Student: The site on the RutC family protein PM1466 sets a loop rich in charged and polar side chains beside a helix with exposed alanines, which offer no side-chain hydrogen bonds. How can one antibody Fv suit both kinds of surface?

The target sequence is: MTKVIHTDNAPAAIGPYVQAVDLGNMLLTSGQIPVNPKTGEVPADIVAQARQSLENVKAIVEQAGLQVANIVKTTVFVKDLNDFAAVNAEYERFFKENNHPSFPARSCVEVARLPKDVGIEIEAIAVKA

The starting Fv is: VH: EVQLVESGGGLVKPGGSLRLSCAASGFTFSDYWMHWVRQTPEKRLEWVATIKRDGSEKYFPDSVKGRFTISRDNAKNSLYLQMNSLRAEDTAVYYCARQLKFSYWRPDKALDVWGQGTTVTVSS VL: DIVMTQTPLSLSVTPGQPASISCKSSQRPESEWLNKAFNWYLQKPGQSPQLLIYYASVRASGVPDRFSGSGSGTDFTLKISRVEAEDVGVYYCMQLVFYTYTFGGGTKVEIK

Computed backbone of the complex, before any changes:
């Protein structure tokens, strides 16, 4: 049985998608661009954008009754792989701060363009223990 | 032949302004991050500015932040450095430099192509 | 505040003899994945700097195999197995952490 997840603590869905779908034992989030859900703004620098996208994913995962530690897979879309080192450093800090026992499996790819011309978008898969 | 050629150096009084140009040829300029690096009279190399491929972000050390601006025109294969409020310590040879393309297996941001440099002298 | 300590400051070498240059950084790279993201540059007299070694040990195109680099993290070494007259100049190490480029103070190599 699938369940739609919605929280005001992540950017609202503004098109034909939902923030996440809960499959019972598995949660699939939409890709999170780095929009601040309270101000509607996107941070200027890529490191702040990485943090904002991860915080948006966290808010959705928590709304589903899970924690960052339950994330098993991420996909990171970046506009320019020359930012990968800086993105990696913030990504590592985020998961350590949130007590992840290790790190999720990950894909990171360079894309031609992202919505709102942002520098990064992150989606996640989480599972119940 | 991959080439970078700087121009626009000269003598300028403290507090003045100067604009440097760098003409790129022999490669797809818009694929690369570009940099300015200067060499002081004491032969120290100092990074001055960085610009992403599309100009979306720019980076500067504190010593020049707020006084220098970097820009690029990808249609003209040209890189620019606008230097304002110049000081005696800005006296240097200014090089433009190209950053090596990203490699996941050998991640490095080496400066693989340098121009011949243009001299800026800031003196009363 | 990143400090790159390059030693020695100068080297006077008999032709055909080996030379070794050390570089130590006060700053670890932003992740272990970047532990070898480290460069060496040579500036020959009257020329602009040129890339010799990147990724700690990879020779740039056209660089003779008598040049070798090694190291990881904060400690790096450049070796010249047999110094030739064309190797004179100033050698600079460089580390990038996030978006900040920091060069060593340089090592002048000359022939005695």
């Amino acid at each position: 049985m699938t369940k739609v997840i919605h929280t005001d603590n992540a950017p609202a869905a503004i098109g034909p998608y939902v923030q996440a779908v809960d499959l019972g034992n598995m949660l699939l989030t939409s890709g999170q661009i780095p929009v601040n859900p309270k101000t509607g703004e996107v941070p200027a620098d890529i490191v702040a954008q990485a943090r904002q996208s991860l915080e948006n994913v966290k808010a959705i995962v928590e709304q589903a009754g899970l924690q960052v530690a339950n994330i098993v897979k991420t996909t990171v879309f970046v506009k320019d792989l020359n930012d990968f080192a800086a993105v990696n450093a913030e990504y590592e800090r985020f998961f350590k701060e949130n007590n992840h026992p290790s790190f999720p499996a990950r894909s990171c790819v360079e894309v031609a363009r992202l919505p709102k011309d942002v520098g990064i978008e992150i989606e996640a898969i989480a599972v119940k223990a | 032949e991959v080439q970078l050629v700087e121009s626009g150096g000269g003598l300028v009084k403290p507090g003045g302004s100067l604009r440097l140009s760098c003409a790129a040829s022999g490669f797809t300029f818009s694929d690369y991050w570009m940099h300015w690096v200067r060499q002081t009279p004491e032969k120290r190399l100092e990074w001055v500015a960085t610009i992403k491929r599309d100009g979306s972000e720019k980076y500067f050390p504190d010593s020049v932040k707020g006084r220098f601006t970097i820009s690029r025109d990808n249609a003209k294969n040209s890189l620019y450095l606008q230097m304002n409020s110049l000081r005696a310590e800005d006296t240097a040879v200014y090089y433009c430099a190209r950053q090596l393309k990203f490699s996941y297996w050998r991640p490095d941001k080496a400066l693989d192509v340098w121009g011949q440099g243009t001299t800026v002298t800031v003196s009363s | 505040d990143i400090v790159m300590t390059q030693t020695p400051l100068s080297l006077s070498v008999t032709p055909g003899q080996p030379a070794s240059i050390s570089c130590k950084s006060s700053q670890r790279p932003e992740s272990e994945w970047l532990n070898k993201a480290f460069n060496w540059y040579l500036q020959k007299p009257g020329q602009s700097p040129q890339l010799l070694i990147y990724y700690a040990s990879v020779r740039a195109s056209g660089v003779p195999d008598r040049f070798s680099g090694s190291g990881s993290g904060t400690d790096f070494t450049l070796k010249i197995s047999r110094v030739e007259a064309e190797d004179v100049g100033v050698y600079y190490c460089m580390q990038l952490v996030f978006y900040t480029y920091t060069f060593g103070g340089g090592t002048k190599v000359e022939i005695k």

Tutor: We can compare variants, bearing in mind that every structure and every verdict on binding here is computed, not measured. Numbering runs sequentially along each chain. Antibody residues carry VH or VL, and the rest belong to the target.

Student: The first candidate combines VH W33Y and VH K52R. The tryptophan hydrogen-bonds to D80 and rests against D80, N82 and D83, while the lysine forms a salt bridge with D83. Would you keep it or drop it?

Tutor: Drop it; predicted binding suffers. The complex has no reliable modelled arrangement, so the new contacts are unknown and neither swap can be singled out.

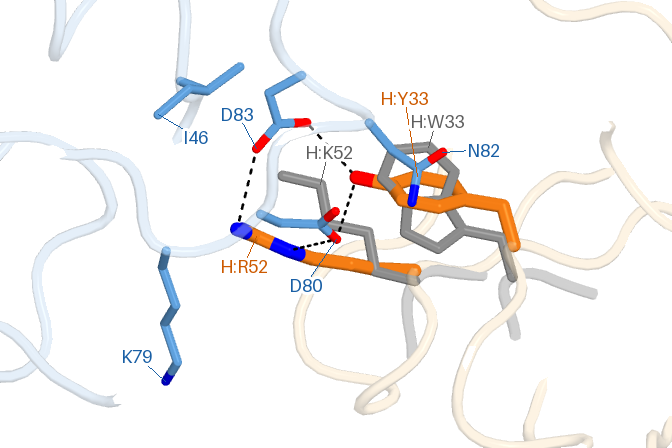
VH W33Y and VH K52R near D80, N82 and D83, with old side chains gray, new ones orange and target residues blue. Each close-up shows one of several predicted models, with close polar atoms joined by dashes; some don't hold up in repeat predictions, and the text doesn't count them.

Student: VH K52L replaces that same partner of D83, and VL F98W enlarges a ring lying against A86 and A89. Does the pair compromise binding relative to the start?

Tutor: Yes, it is predicted to, and again the geometry is uncertain. Leucine cannot form a salt bridge, which may matter, but so may the tryptophan's bulk.

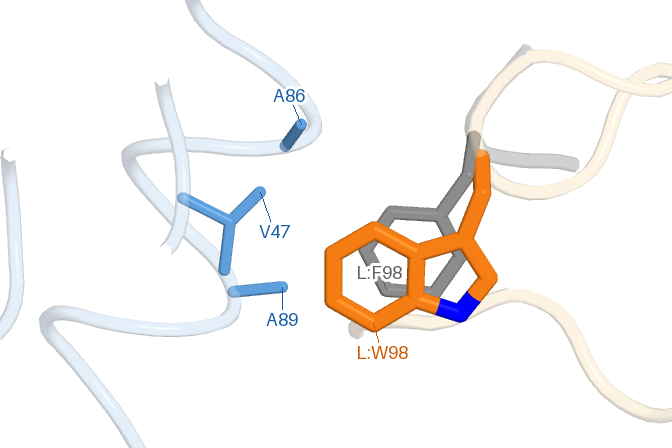
VL F98W with target residues V47, A86 and A89.

Student: Now VH K52R comes with VH E57Q. The lysine pairs with D83, while the glutamate hydrogen-bonds to the I46 backbone and sits close to D83. A help, a hindrance, or neither?

Tutor: A predicted help, and this becomes the current lead. The arginine keeps the D83 salt bridge, and the glutamine bonds to the A44 backbone. Removing a negative charge beside D83 plausibly relieves repulsion, though the swaps aren't separated. Since arginine is acceptable here, suspicion in the first candidate shifts toward VH W33Y.

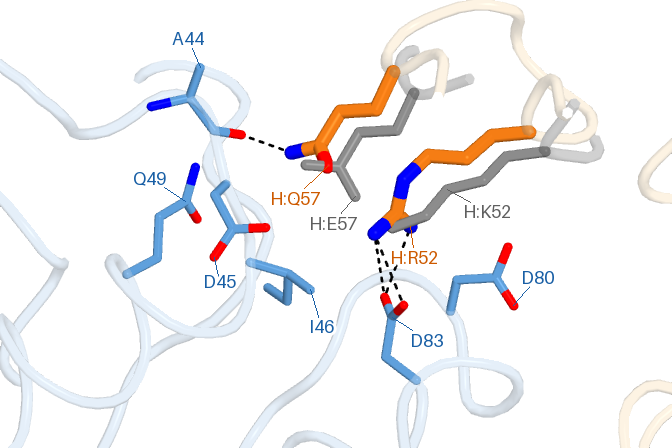
VH K52R and VH E57Q near target residues A44, I46 and D83.

Student: In this lead, VH R52 pairs with D83, and VL S31 touches A89 and hydrogen-bonds to E92. Is a candidate with VH R52Y and VL S31K likely to gain or lose affinity?

Tutor: It is expected to lose a great deal. Its contacts can't be placed with confidence, but both candidates lacking a positive charge at VH 52 fare poorly, which suggests that D83 needs that partner.

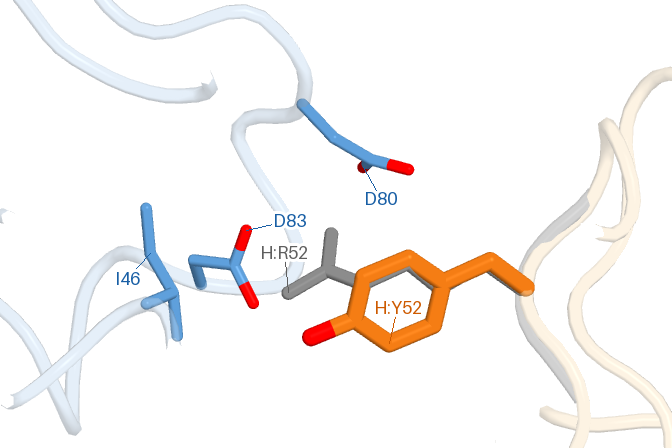
VH R52Y laid onto the earlier design's pose, beside I46, D80 and D83.

Student: VH Y104F removes the hydroxyl from a ring touching F84, and VL S31G removes the side chain meeting A89 and E92. Which way does affinity shift?

Tutor: Neither way; computed affinity is about the same, so the lead stays. The phenylalanine still meets F84, while the glycine makes no lasting contact. Apparently neither hydroxyl contributes much.

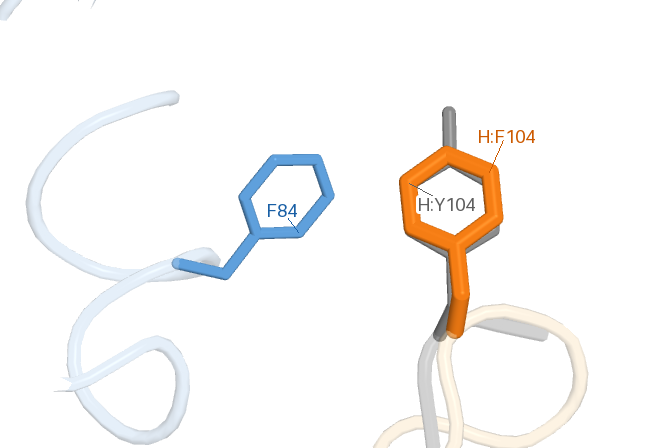
VH Y104F beside target residue F84.

Student: VL E30 forms a salt bridge with R93 in the current lead. Is VL E30Q likely to strengthen binding?

Tutor: No, it is predicted to be neutral, and isn't carried forward. The glutamine lets go of R93 at no evident cost. Perhaps the bridge barely repays the price of taking two charges out of water.

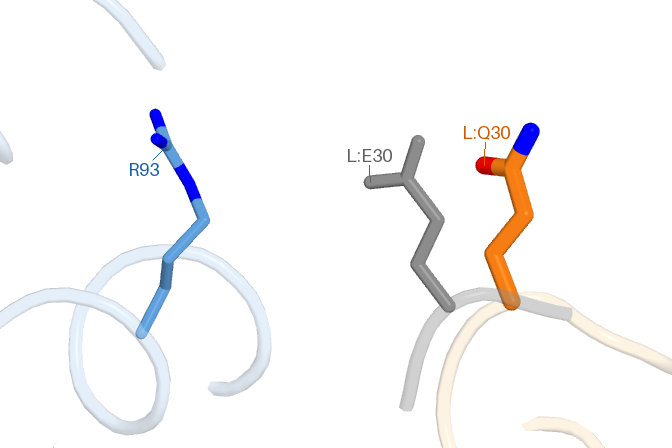
VL E30Q beside target residue R93.

Student: VL A37 has no consistent contact with the target. Would you keep VL A37Y or drop it?

Tutor: Keep it; predicted binding improves greatly, making this the current lead. The tyrosine reaches A85, and VL F98 now touches that alanine too, although a few contacts elsewhere lapse. This single swap earns the credit, probably because its ring fills empty space over a small nonpolar side chain.

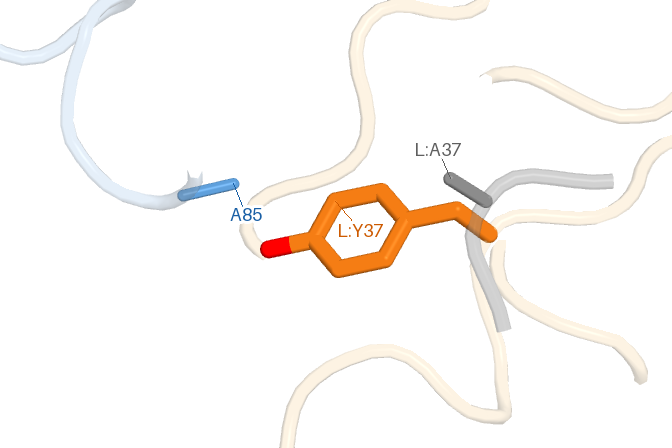
VL A37Y beside target residue A85.

Student: VH F102 lies against L81 and F84, and VL F98 covers A85, A86 and A89. Do VH F102I and VL F98L together compromise binding?

Tutor: Yes, modelled binding weakens. The isoleucine touches L81 and N82 but misses F84, and the leucine keeps A85 and A86 but misses A89. These smaller side chains seem to cover less of the helix, though either swap could be responsible.

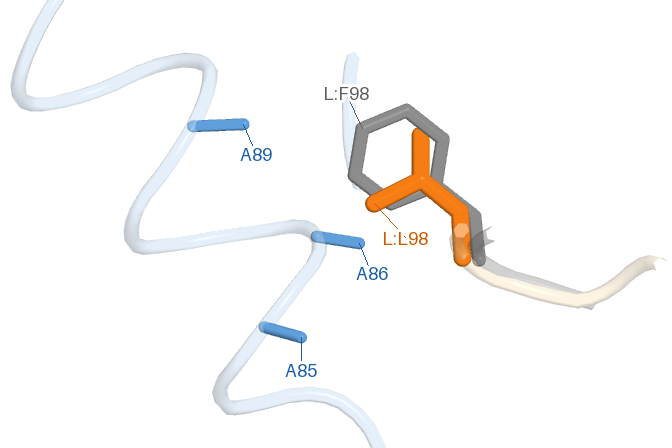
VL F98L with target residues A85, A86 and A89.

Student: What is your verdict on VH W33H with VL Y37M? The tryptophan bonds to D80 and leans on D80 and N82, and the tyrosine covers A85.

Tutor: A large predicted hindrance, with no trustworthy structure to explain it. Both swaps give up a large aromatic side chain, so lost packing is a reasonable guess.

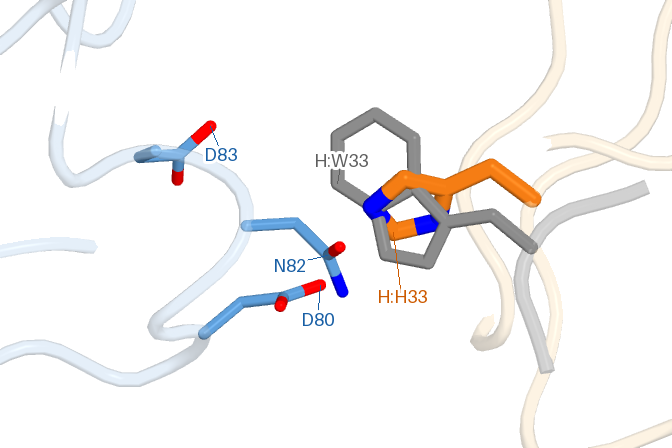
VH W33H with target residues D80, N82 and D83.

Student: VL F98 spans the three alanines, while VL Y99 hydrogen-bonds to D83 and touches A86. Would VL F98Y with VL Y99V gain or lose affinity?

Tutor: Lose heavily, by prediction. The new tyrosine keeps A86 and A89 but not A85, and the valine has no regular hold on the target. The salt bridge from VL E30 also goes. Losing both contacts of VL Y99 may be the main cost, but the added hydroxyl next door could contribute.

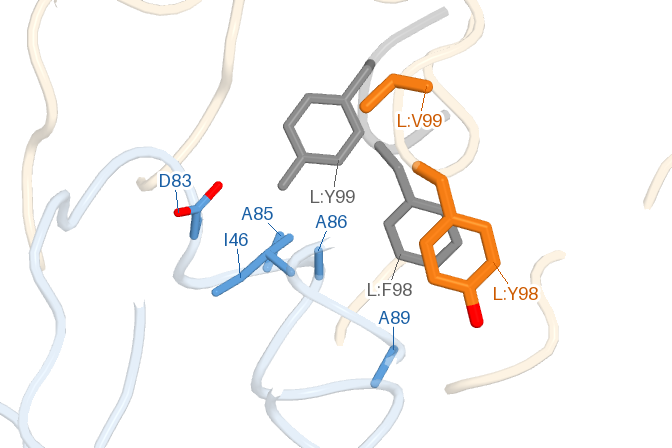
VL F98Y and VL Y99V near D83, A85, A86 and A89.

Student: VL E30D shortens the partner of R93, and VL S31T adds a methyl to the serine bonded to E92. Can you predict the direction of the shift?

Tutor: Downward; affinity is expected to drop. The aspartate only grazes R93, while the threonine keeps the E92 bond and adds packing there. VL W33 even gains contacts. Since losing the R93 bridge is harmless with VL E30Q, the contacts don't readily explain this result.

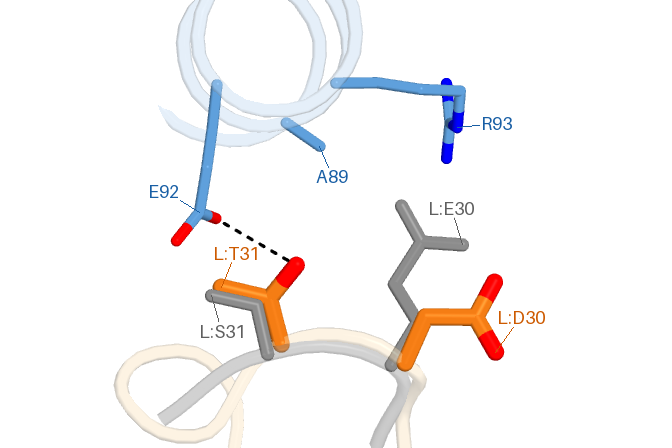
VL E30D and VL S31T near A89, E92 and R93.

Student: VH K58Q changes a residue with no regular target contact, and VL S31F replaces the serine bonded to E92. Are they likely to strengthen binding?

Tutor: Yes, that is the prediction, and both enter the current lead. The phenylalanine gives up the hydrogen bond but lies across A89, E92 and R93, and VL W33 gains contact with A85, N88 and A89. Broader coverage of the helix is a likely reason. VH Q58 still doesn't engage the target, though an indirect effect remains possible.

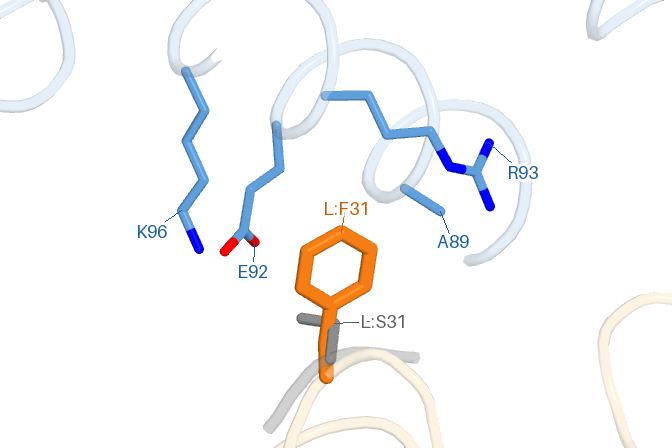
VL S31F with target residues A89, E92, R93 and K96.

Student: VL F31W alone puts a larger ring in that spot over A89, E92 and R93. Keep or drop?

Tutor: Drop it; computed binding suffers badly. The tryptophan touches the same three residues, but VH P107 loses contact with F84, and VL E30 loses its bridge to R93. The extra bulk may disturb how the whole Fv sits.

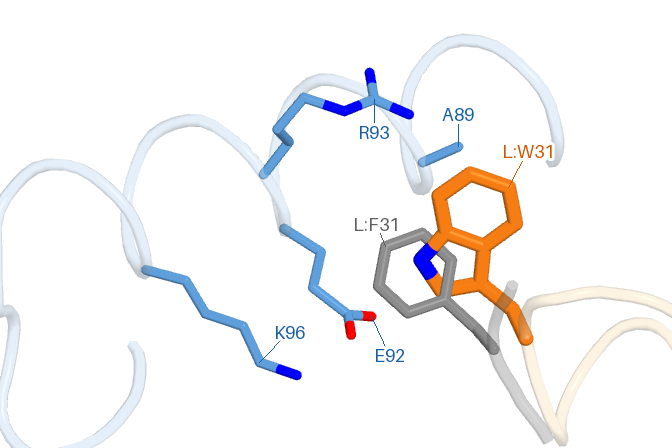
VL F31W with target residues A89, E92, R93 and K96.

Student: VH Q99 hydrogen-bonds to N82, and VL F31 covers that same helical patch. Does VH Q99K with VL F31K compromise binding relative to the current lead?

Tutor: Yes, the predicted loss is large. VH K99 still bonds to N82, and VL K31 forms a salt bridge with E92, but it sits near the positive K96 and leaves A89 and R93. The contacts of VL Y37 with A85 and VH P107 with F84 also vanish. Repulsion and lost packing may outweigh the new bridge, with either lysine contributing.

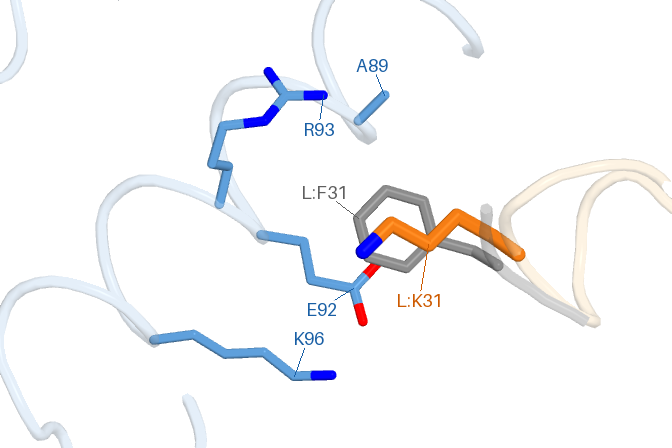
VL F31K with target residues A89, E92, R93 and K96.

Student: VH Q99M replaces the glutamine bonded to N82, and VL F31Y adds a hydroxyl to the ring over A89, E92 and R93. Help, hindrance, or neither?

Tutor: A major hindrance to modelled binding. The methionine touches N82 without a hydrogen bond, while the tyrosine bonds to R93 and the A89 backbone. VH P107 again leaves F84. Depriving N82 of a polar partner may hurt, or the tyrosine may fit less well despite its added bonds.

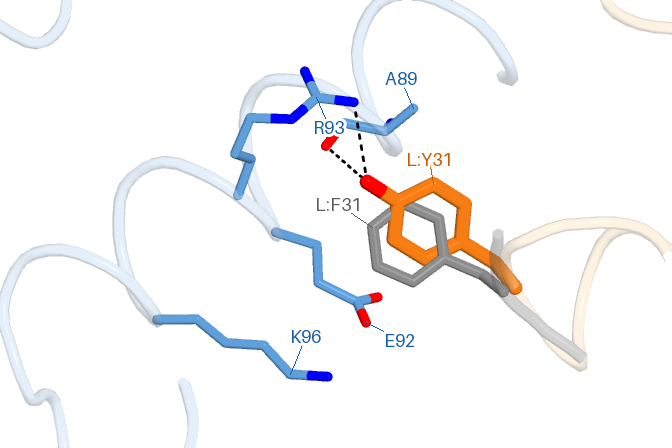
VL F31Y with target residues A89, E92, R93 and K96.

Student: Which design comes out best overall?

Tutor: The one carrying VH K52R, VH E57Q, VH K58Q, VL S31F and VL A37Y. It is predicted to bind far better than the start, and its interface is modelled with confidence.

Its sequence is: VH: EVQLVESGGGLVKPGGSLRLSCAASGFTFSDYWMHWVRQTPEKRLEWVATIRRDGSQQYFPDSVKGRFTISRDNAKNSLYLQMNSLRAEDTAVYYCARQLKFSYWRPDKALDVWGQGTTVTVSS VL: DIVMTQTPLSLSVTPGQPASISCKSSQRPEFEWLNKYFNWYLQKPGQSPQLLIYYASVRASGVPDRFSGSGSGTDFTLKISRVEAEDVGVYYCMQLVFYTYTFGGGTKVEIK

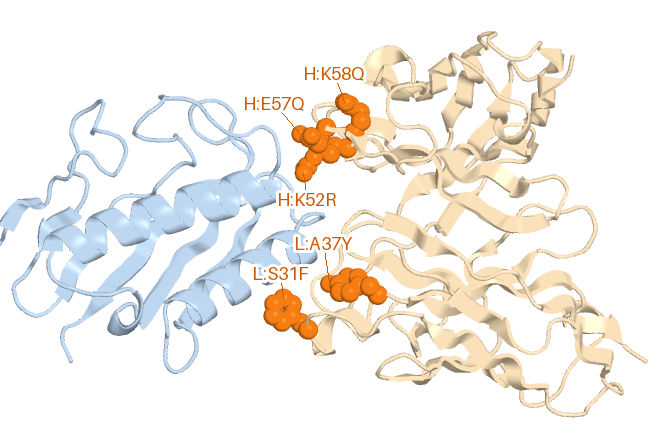
The whole final complex, with the target pale blue, the binder pale orange and side chains that differ from the start as orange spheres.

Student: So what does this target want from a binder?

Tutor: Around the loop, the predictions favor complementary charges and hydrogen bonds. VH R52 and VL Y99 meet D83, VH W33 and VH R53 meet D80, VH D54 pairs with K79, and VH Q99 and VH K109 bond to N82. A neutral residue at VH 57 seems preferable to an acid beside D83.

Along the helix, they favor aromatic rings of fitting size: VH F102 and VH Y104 against F84, VL W33 and VL F98 over the alanines, and phenylalanine at VL 31. Tyrosine at VL 37, covering A85, has the clearest individual support, while the VL E30 salt bridge and the VH Y104 hydroxyl look dispensable.

They argue against tryptophan at VL 31. With the caution due to paired swaps, they also disfavor lysine or tyrosine there, removing the positive charge at VH 52, replacing VH Q99, and trading the large interface rings for smaller side chains.